# Side-chain swaps in a minibinder against a Novosphingobium TonB C-terminal domain-containing protein

Target sequence: MMKTAKTLALGLFAAACVAGPAHAQSVDWIRQVTRTIASKQTYPKAAQARGEEGTAKVKIYVAASGAVERAELVTPSGSTSLDREALALPSRTGSVPPPPGGATSVTVPITWKLL

Starting binder: SEEETEISEERVERFMREFVEYFGFTPEPPGSGSKQDYSIFYNLLLFMSDSDFRAFEEFIERLRA

Computed backbone of the complex, before any changes:
Amino acid sequence: MMKTAKTLALGLFAAACVAGPAHAQSVDWIRQVTRTIASKQTYPKAAQARGEEGTAKVKIYVAASGAVERAELVTPSGSTSLDREALALPSRTGSVPPPPGGATSVTVPITWKLL
Amino acid sequence: SEEETEISEERVERFMREFVEYFGFTPEPPGSGSKQDYSIFYNLLLFMSDSDFRAFEEFIERLRA
Repeated sequence: MMKTAKTLALGLFAAACVAGPAHAQSVDWIRQVTRTIASKQTYPKAAQARGEEGTAKVKIYVAASGAVERAELVTPSGSTSLDREALALPSRTGSVPPPPGGATSVTVPITWKLL
Repeated sequence: SEEETEISEERVERFMREFVEYFGFTPEPPGSGSKQDYSIFYNLLLFMSDSDFRAFEEFIERLRA
């Protein structure tokens, strides 16, 4: 009688534990951070006029509160103008959702795309 | 709880390009120097929830059918 309910609850609990690691960086949190930062990006006019596009990867340091403390360029985009924007963007964002495991760092891609 | 099926960057980029082409967002002739900034649209598609992306993808597929 109670064994069937226990088995279902254990299965759901185990799946939740695996899907939600105890560390600071879950897939959902990383998506939320990247989306928050990307929503504030601008396209530098000189880069757009020259047809420059690409992805910069930026390591950001996030306090337990979600405050963005600093950023480092990990992989340049190939454009100095885009890289400058990539470094300024996390500070301009100000804060992200609090990391579930406390203060951490995360590397996020910031992509500029033209068509 | 979310579905376990992942939406790849390639799927999102392909969908965006098809969307732009189908709905007449064809840019001014390529090489004319008129290029549109699609960064925000691309990133929104890439980072929306999987269920939202599938719903949007399905809606567009119905319009094209």

All structures and binding effects here are computed estimates that only experiments could confirm.

## Val20→Arg/Ile40→Tyr

In the starting binder, our first reference, Val20 rests against target Leu115, while Ile40 has no lasting contact. The sequence containing both swaps is predicted to bind more loosely. No reliable placement emerges, but charged arginine may be a poor neighbor for leucine.

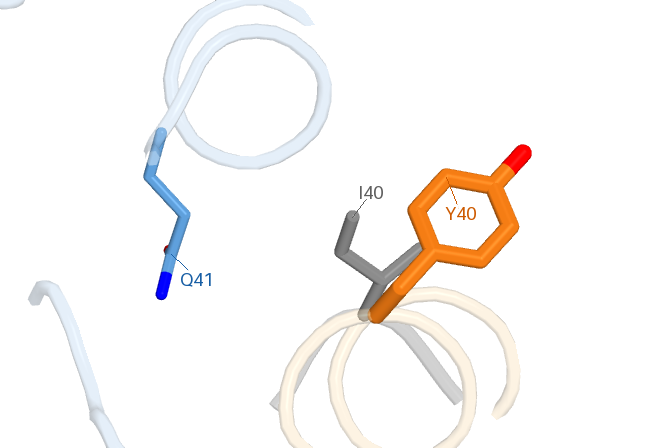
Ile40→Tyr near target Gln41, with the old side chain gray, the new one orange and target residues blue. In every panel, a dashed line is a polar contact in that particular model; some don't hold up in repeat predictions, and the text doesn't count them.

## Ser39→Thr/Tyr42→Ala

Binder Ser39 touches target Trp112 and hydrogen-bonds to the target's Lys113 backbone; Tyr42 lies against target Thr111 and Lys113. With these swaps, predicted affinity falls. The binding geometry is uncertain; losing the ring or crowding the serine site could be responsible.

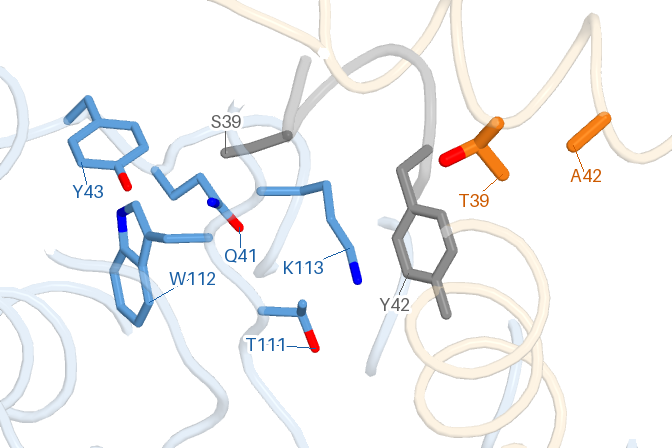
Ser39→Thr/Tyr42→Ala with target Thr111, Trp112 and Lys113.

## Arg17→His/Ser39→Lys

Binder Arg17 grazes target Leu115, and Ser39 bonds to the target backbone. The double mutation compromises predicted affinity. The complex is poorly defined, though a long lysine probably cannot copy serine's short-range hydrogen bond.

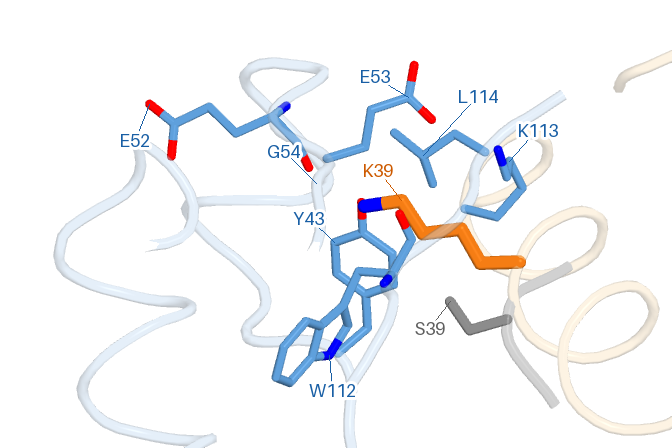
Ser39→Lys with target Tyr43, Trp112 and Lys113.

## Glu4→Leu/Asn43→Ser/Asp52→Glu

Of these binder residues, only Asn43 holds the target, touching Ala38 and hydrogen-bonding to Gln41 and the Thr111 backbone. Under these swaps, computed affinity moves downward. Without a dependable pose, the cause stays open.

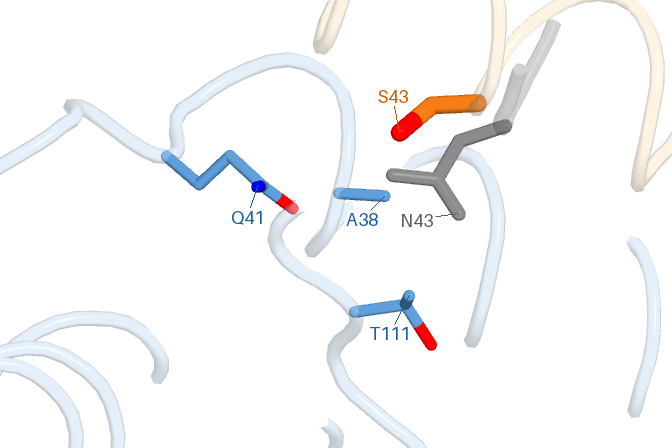
Asn43→Ser with target Ala38, Gln41 and Thr111.

## Asp37→Glu/Tyr38→Leu

Binder Asp37 leans on target Tyr43; Tyr38 pairs backbones with target Lys113 and covers target Leu115. This form is expected to grip less tightly. Its position is unresolved, and either swap might disturb the loop.

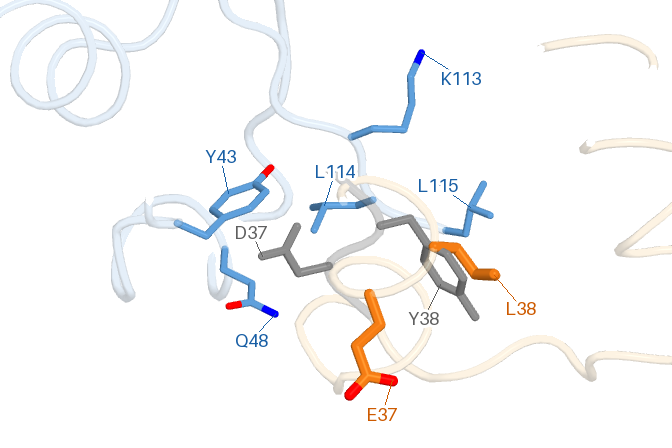
Asp37→Glu/Tyr38→Leu with target Tyr43, Lys113 and Leu115.

## Asn43→Ser/Phe47→Ala/Asp52→Glu

Binder Asn43 bonds to target Gln41 and Thr111, Phe47 sits on target Thr34, and Asp52 is free. Our model estimates that the trio boosts binding, and it becomes the reference.

The binder shifts. Ser43 keeps both hydrogen bonds, Ala47 brushes target Arg31 and Arg35, Glu52 grazes target Gly20, and Leu44 gains target Arg35. Since Ser43 and Glu52 lost ground alongside Leu4, removing the bulky ring may be what lets the helix settle, though that swap is never tested alone.

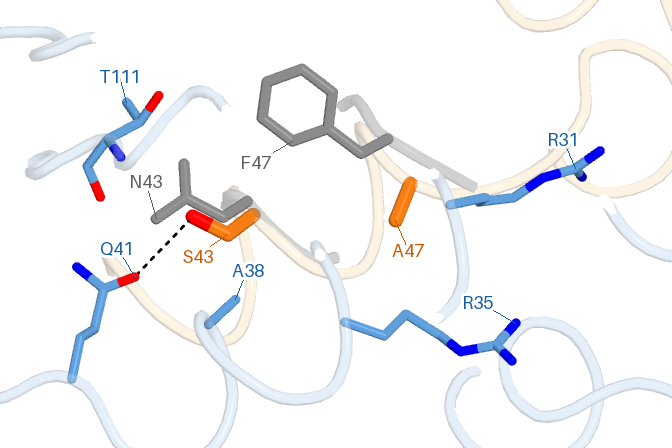
Asn43→Ser/Phe47→Ala with target Arg31, Arg35, Gln41 and Thr111.

## Phe19→Ile/Tyr42→Gln

Binder Phe19 has no steady partner on the target; Tyr42 covers target Thr111 and Lys113. The sequence containing these swaps is predicted to bind far more loosely. No trustworthy pose results, but a second loss on replacing Tyr42 suggests its broad ring matters.

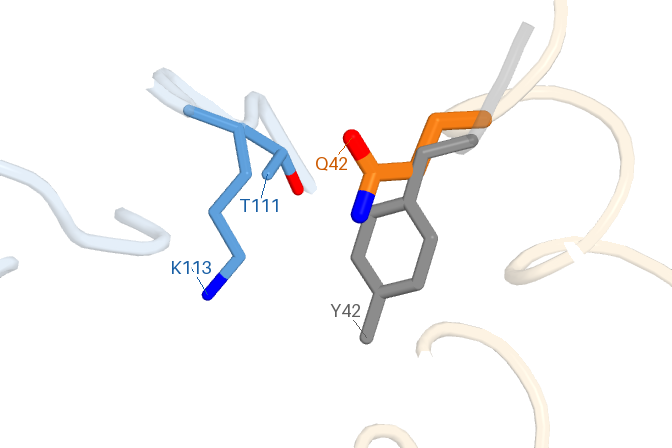
Tyr42→Gln with target Thr111 and Lys113.

## Glu52→Asp/Phe56→Gln

Binder Glu52 skims target Gly20, and Phe56 meets target Phe13. With this pair, modelled affinity falls. Asp52 loses contact, Gln56 only brushes target Ala16, and Ser43 loses its bond to target Thr111. Polar glutamine probably suits this hydrophobic patch poorly.

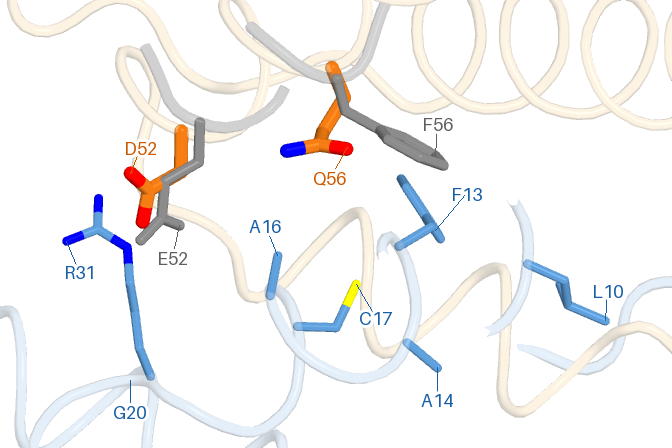
Glu52→Asp/Phe56→Gln with target Phe13, Ala16 and Gly20.

## Gln36→His/Ser39→Tyr

Binder Gln36 pairs backbones with target Leu115, and Ser39 nestles against target Trp112. The mutation severely compromises predicted affinity. Placement is unreliable; tyrosine may be too large for the serine site.

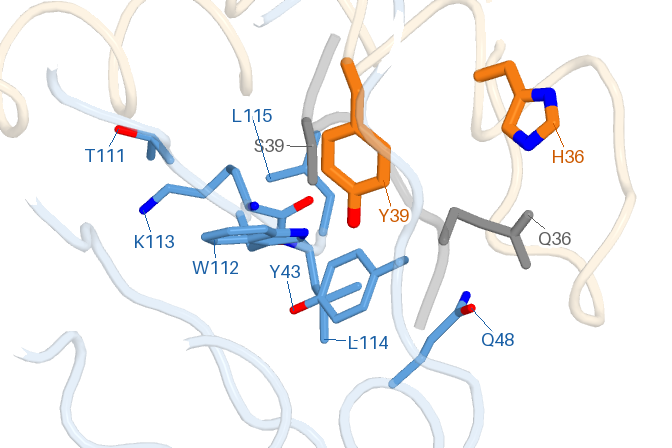
Gln36→His/Ser39→Tyr with target Trp112, Lys113 and Leu115.

## Glu13→Ser/Tyr38→Met

Binder Glu13 forms a salt bridge with target Lys113, while Tyr38 covers target Leu115. Under these swaps, computed affinity moves sharply downward. The pose is uncertain, but serine cannot supply the negative charge, a plausible cost.

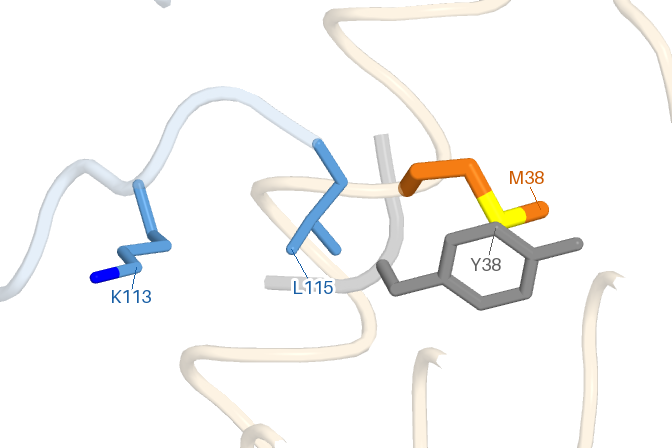
Tyr38→Met with target Lys113 and Leu115.

## Ser39→Gly/Leu44→Trp

Binder Ser39 bonds to the target's Lys113 backbone, and Leu44 presses on target Arg35. This form is expected to grip much less tightly, with no clear docking position. Glycine lacks the hydroxyl and tryptophan adds bulk; either could hurt.

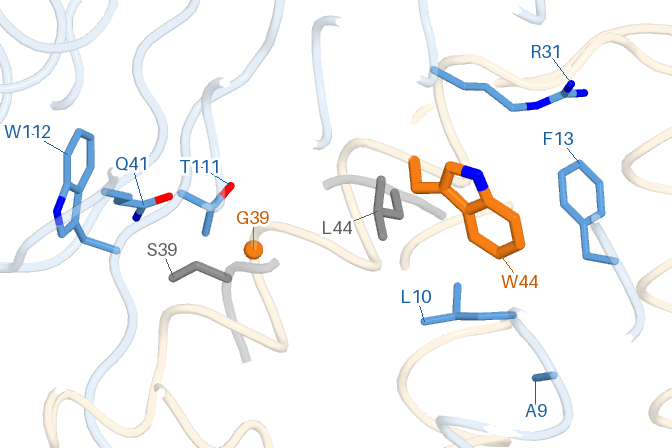
Ser39→Gly/Leu44→Trp with target Phe13, Arg31 and Trp112.

## Glu4→Leu/Thr5→Pro

Neither binder residue, both in the N-terminal loop, holds the target steadily. Our model estimates that the pair boosts binding, so it is carried forward.

Leu4 now lies against target Ile30, Arg31 and Thr34, and Pro5 against target Val27. Binder Glu2 and Glu3 also reach target Thr107, although Arg17 approaches the like-charged target Lys113. Nonpolar side chains seem to fasten this loop to the target helix. Leu4 appeared earlier in a losing variant, so its value apparently depends on context.

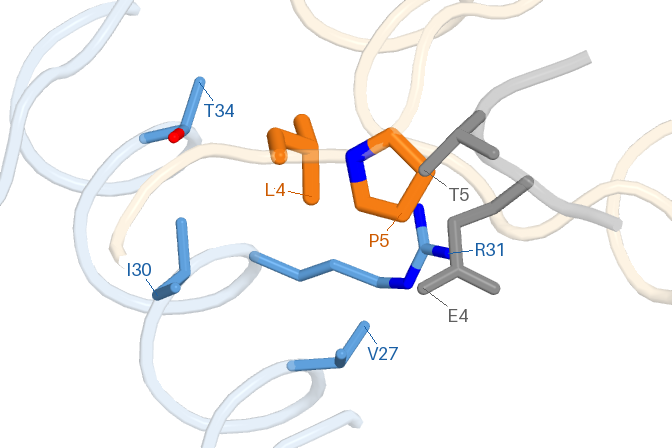
Glu4→Leu/Thr5→Pro with target Val27, Ile30, Arg31 and Thr34.

## Met16→Val/Ser32→Pro/Ser49→Thr

Binder Met16 spans target Lys113 and Leu115, Ser32 is free, and Ser49 grazes target Arg31. The sequence containing all three swaps is predicted to bind far more loosely.

Val16 scarcely reaches target Leu115, Thr49 settles on target Arg31, and the contacts with target Thr107 vanish. Pro32 stays clear of the target but might distort the binder's loop.

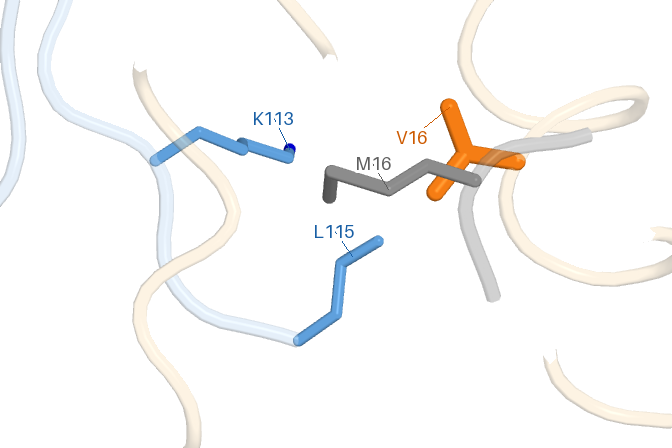
Met16→Val with target Lys113 and Leu115.

## Glu3→Ser/Glu6→Val/Phe41→Leu

Binder Glu3 rests on target Thr107, Glu6 skims target Lys57, and Phe41 meets target Phe13. With these swaps, modelled affinity falls steeply.

Ser3 and Leu41 make only glancing contacts, and Val6 none that lasts. Binder Leu44 and Leu45 lose target Cys17 and Phe13 respectively, and Lys35 loses its bond to target Gln48. Removing the ring may loosen a hydrophobic cluster, but two acids go too.

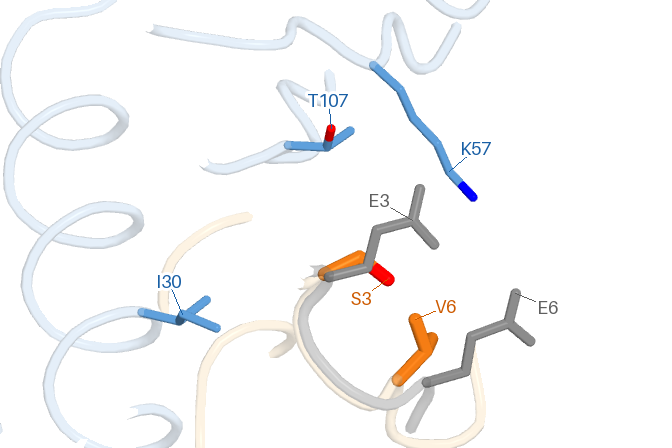
Glu3→Ser/Glu6→Val with target Ile30, Lys57 and Thr107.

## Met16→Val/Tyr38→Leu/Ser49→Thr

Binder Met16 and Tyr38 both engage target Lys113 and Leu115, while Ser49 brushes target Arg31. The triple mutation roughly spares predicted affinity, and the reference stays.

In a shifted pose, Val16 and Leu38 keep target Leu115 but release Lys113. New contacts may compensate: binder Glu6 pairs with target Arg31, and Gln36 bonds to the target's Tyr43 backbone. Val16 and Thr49 are tolerated here, which casts suspicion on Pro32 in their earlier variant.

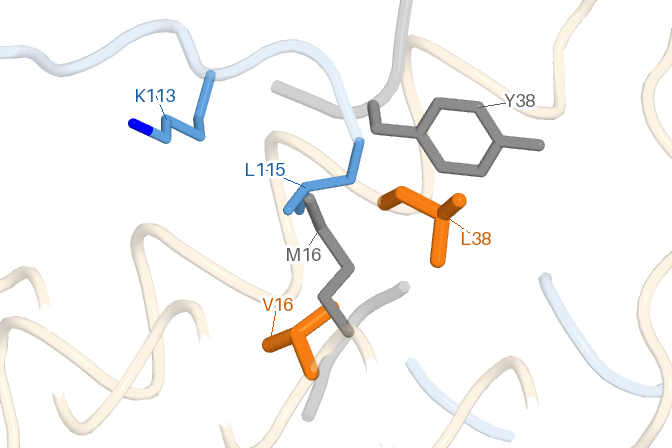
Met16→Val/Tyr38→Leu with target Lys113 and Leu115.

## Leu4→Arg/Tyr38→Arg/Leu44→Val

Binder Leu4 lies along target Ile30, Arg31 and Thr34; Tyr38 engages target Lys113 and Leu115; Leu44 touches target Phe13, Cys17 and Arg35. Under these swaps, computed affinity moves sharply downward.

Arg4 disengages, Arg38 keeps only target Leu115, and Val44 contacts target Arg35, Ala38 and Ser39. Lost hydrophobic contact and positive charge added near basic target residues both plausibly contribute.

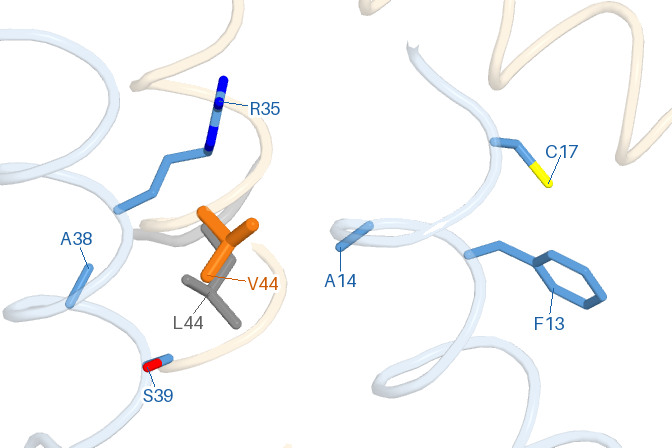
Leu44→Val with target Phe13, Cys17, Arg35 and Ala38.

## Glu13→Lys/Tyr38→Leu

Binder Glu13 makes its salt bridge to target Lys113, with which Tyr38 pairs backbones. This form is expected to grip much less tightly.

The pose moves, Leu38 keeps only target Leu115, and binder Lys13 faces target Lys113. Because Leu38 was tolerated in another combination, the charge reversal is the likelier cause.

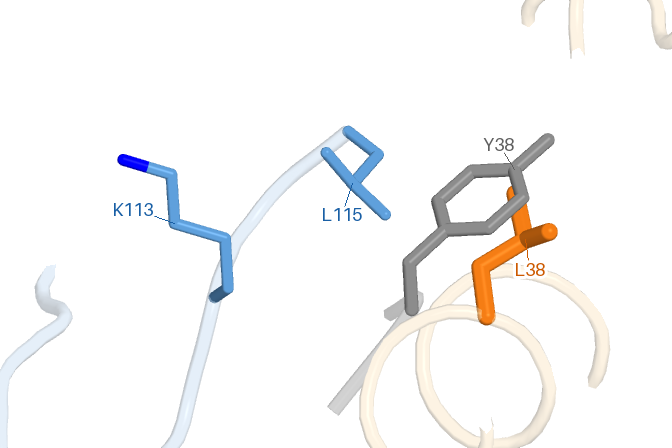
Tyr38→Leu with target Lys113 and Leu115.

## Leu4→Gly/Phe19→Tyr/Tyr22→Arg

Binder Leu4 covers target Ile30, Arg31 and Thr34, Phe19 has no steady target contact, and Tyr22 touches target Met2. Our model estimates that these swaps greatly diminish binding. No credible pose remains; glycine removes a nonpolar anchor, though the other swaps may share the blame.

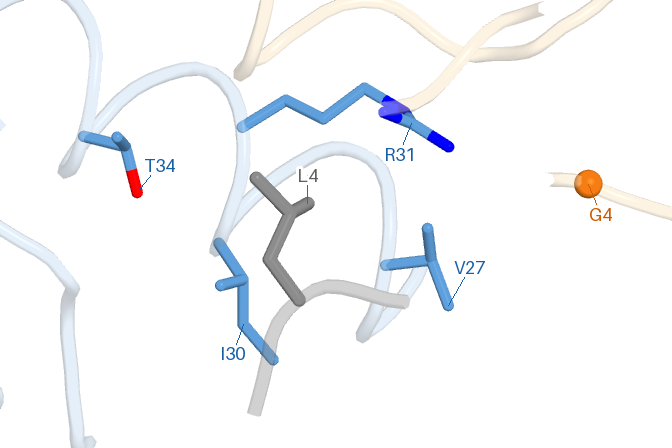
Leu4→Gly with target Val27, Ile30, Arg31 and Thr34.

## Glu2→Pro/Val20→Ala

Binder Glu2 pairs backbones with target Thr107, and Val20 now only skims target Leu115. The sequence containing both swaps is predicted to bind more tightly and becomes the reference.

The binder repositions: Pro2 meets target Val27, and Ala20 has no lasting contact. Binder Glu6 bridges to target Arg31, Glu13 and Pro27 gain target Leu115, and Arg17 leaves target Lys113. These changes seemingly outweigh losing target Thr107 and Leu4's contact with target Thr34, though neither swap is isolated.

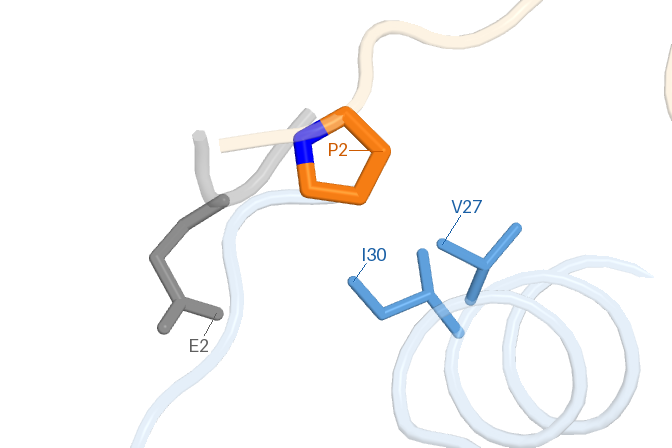
Glu2→Pro with target Val27 and Ile30.

## What the predictions favor

The last variant is the best overall, with a confidently modelled interface and far stronger predicted binding than the start. It carries Glu2→Pro/Glu4→Leu/Thr5→Pro/Val20→Ala/Asn43→Ser/Phe47→Ala/Asp52→Glu.

Final binder: SPELPEISEERVERFMREFAEYFGFTPEPPGSGSKQDYSIFYSLLLAMSDSEFRAFEEFIERLRA

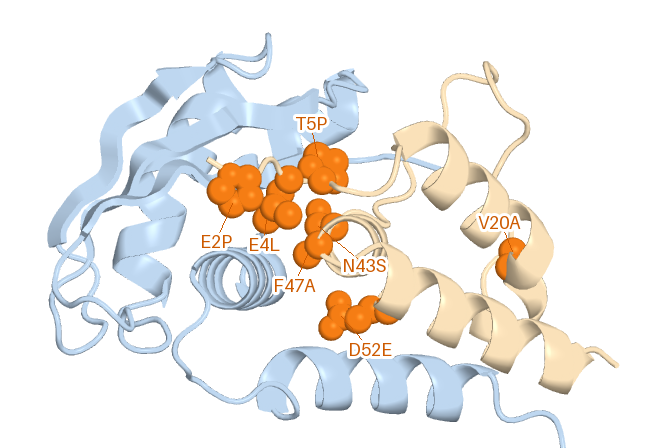
The final complex, with the target pale blue, the binder pale orange and side chains changed from the start as orange spheres.

The predictions favor a binder that clasps the target's C-terminal stretch, Thr111 to Leu115. Binder Gln36 and Tyr38 pair backbones with it, Met16 and Pro27 cover its last leucine, and Tyr42 supplies a broad ring. Small hydrogen-bonding serines suit binder positions 39 and 43; every variant replacing Ser39 fares worse, though always with another swap.

Along the target helix from Val27 to Arg35, the models favor nonpolar Pro2, Leu4 and Leu44 and a small Ala47, with Phe56 against target Leu12. Binder acids Glu6, Glu13 and Glu52 pair with target Arg31, Lys113 and Arg35 respectively.

Judging from these combined swaps, avoid positive charge beside those basic residues, bulk at binder position 39, proline at 32, and stripping the hydrophobic side chains from 4, 41, 42 or 56.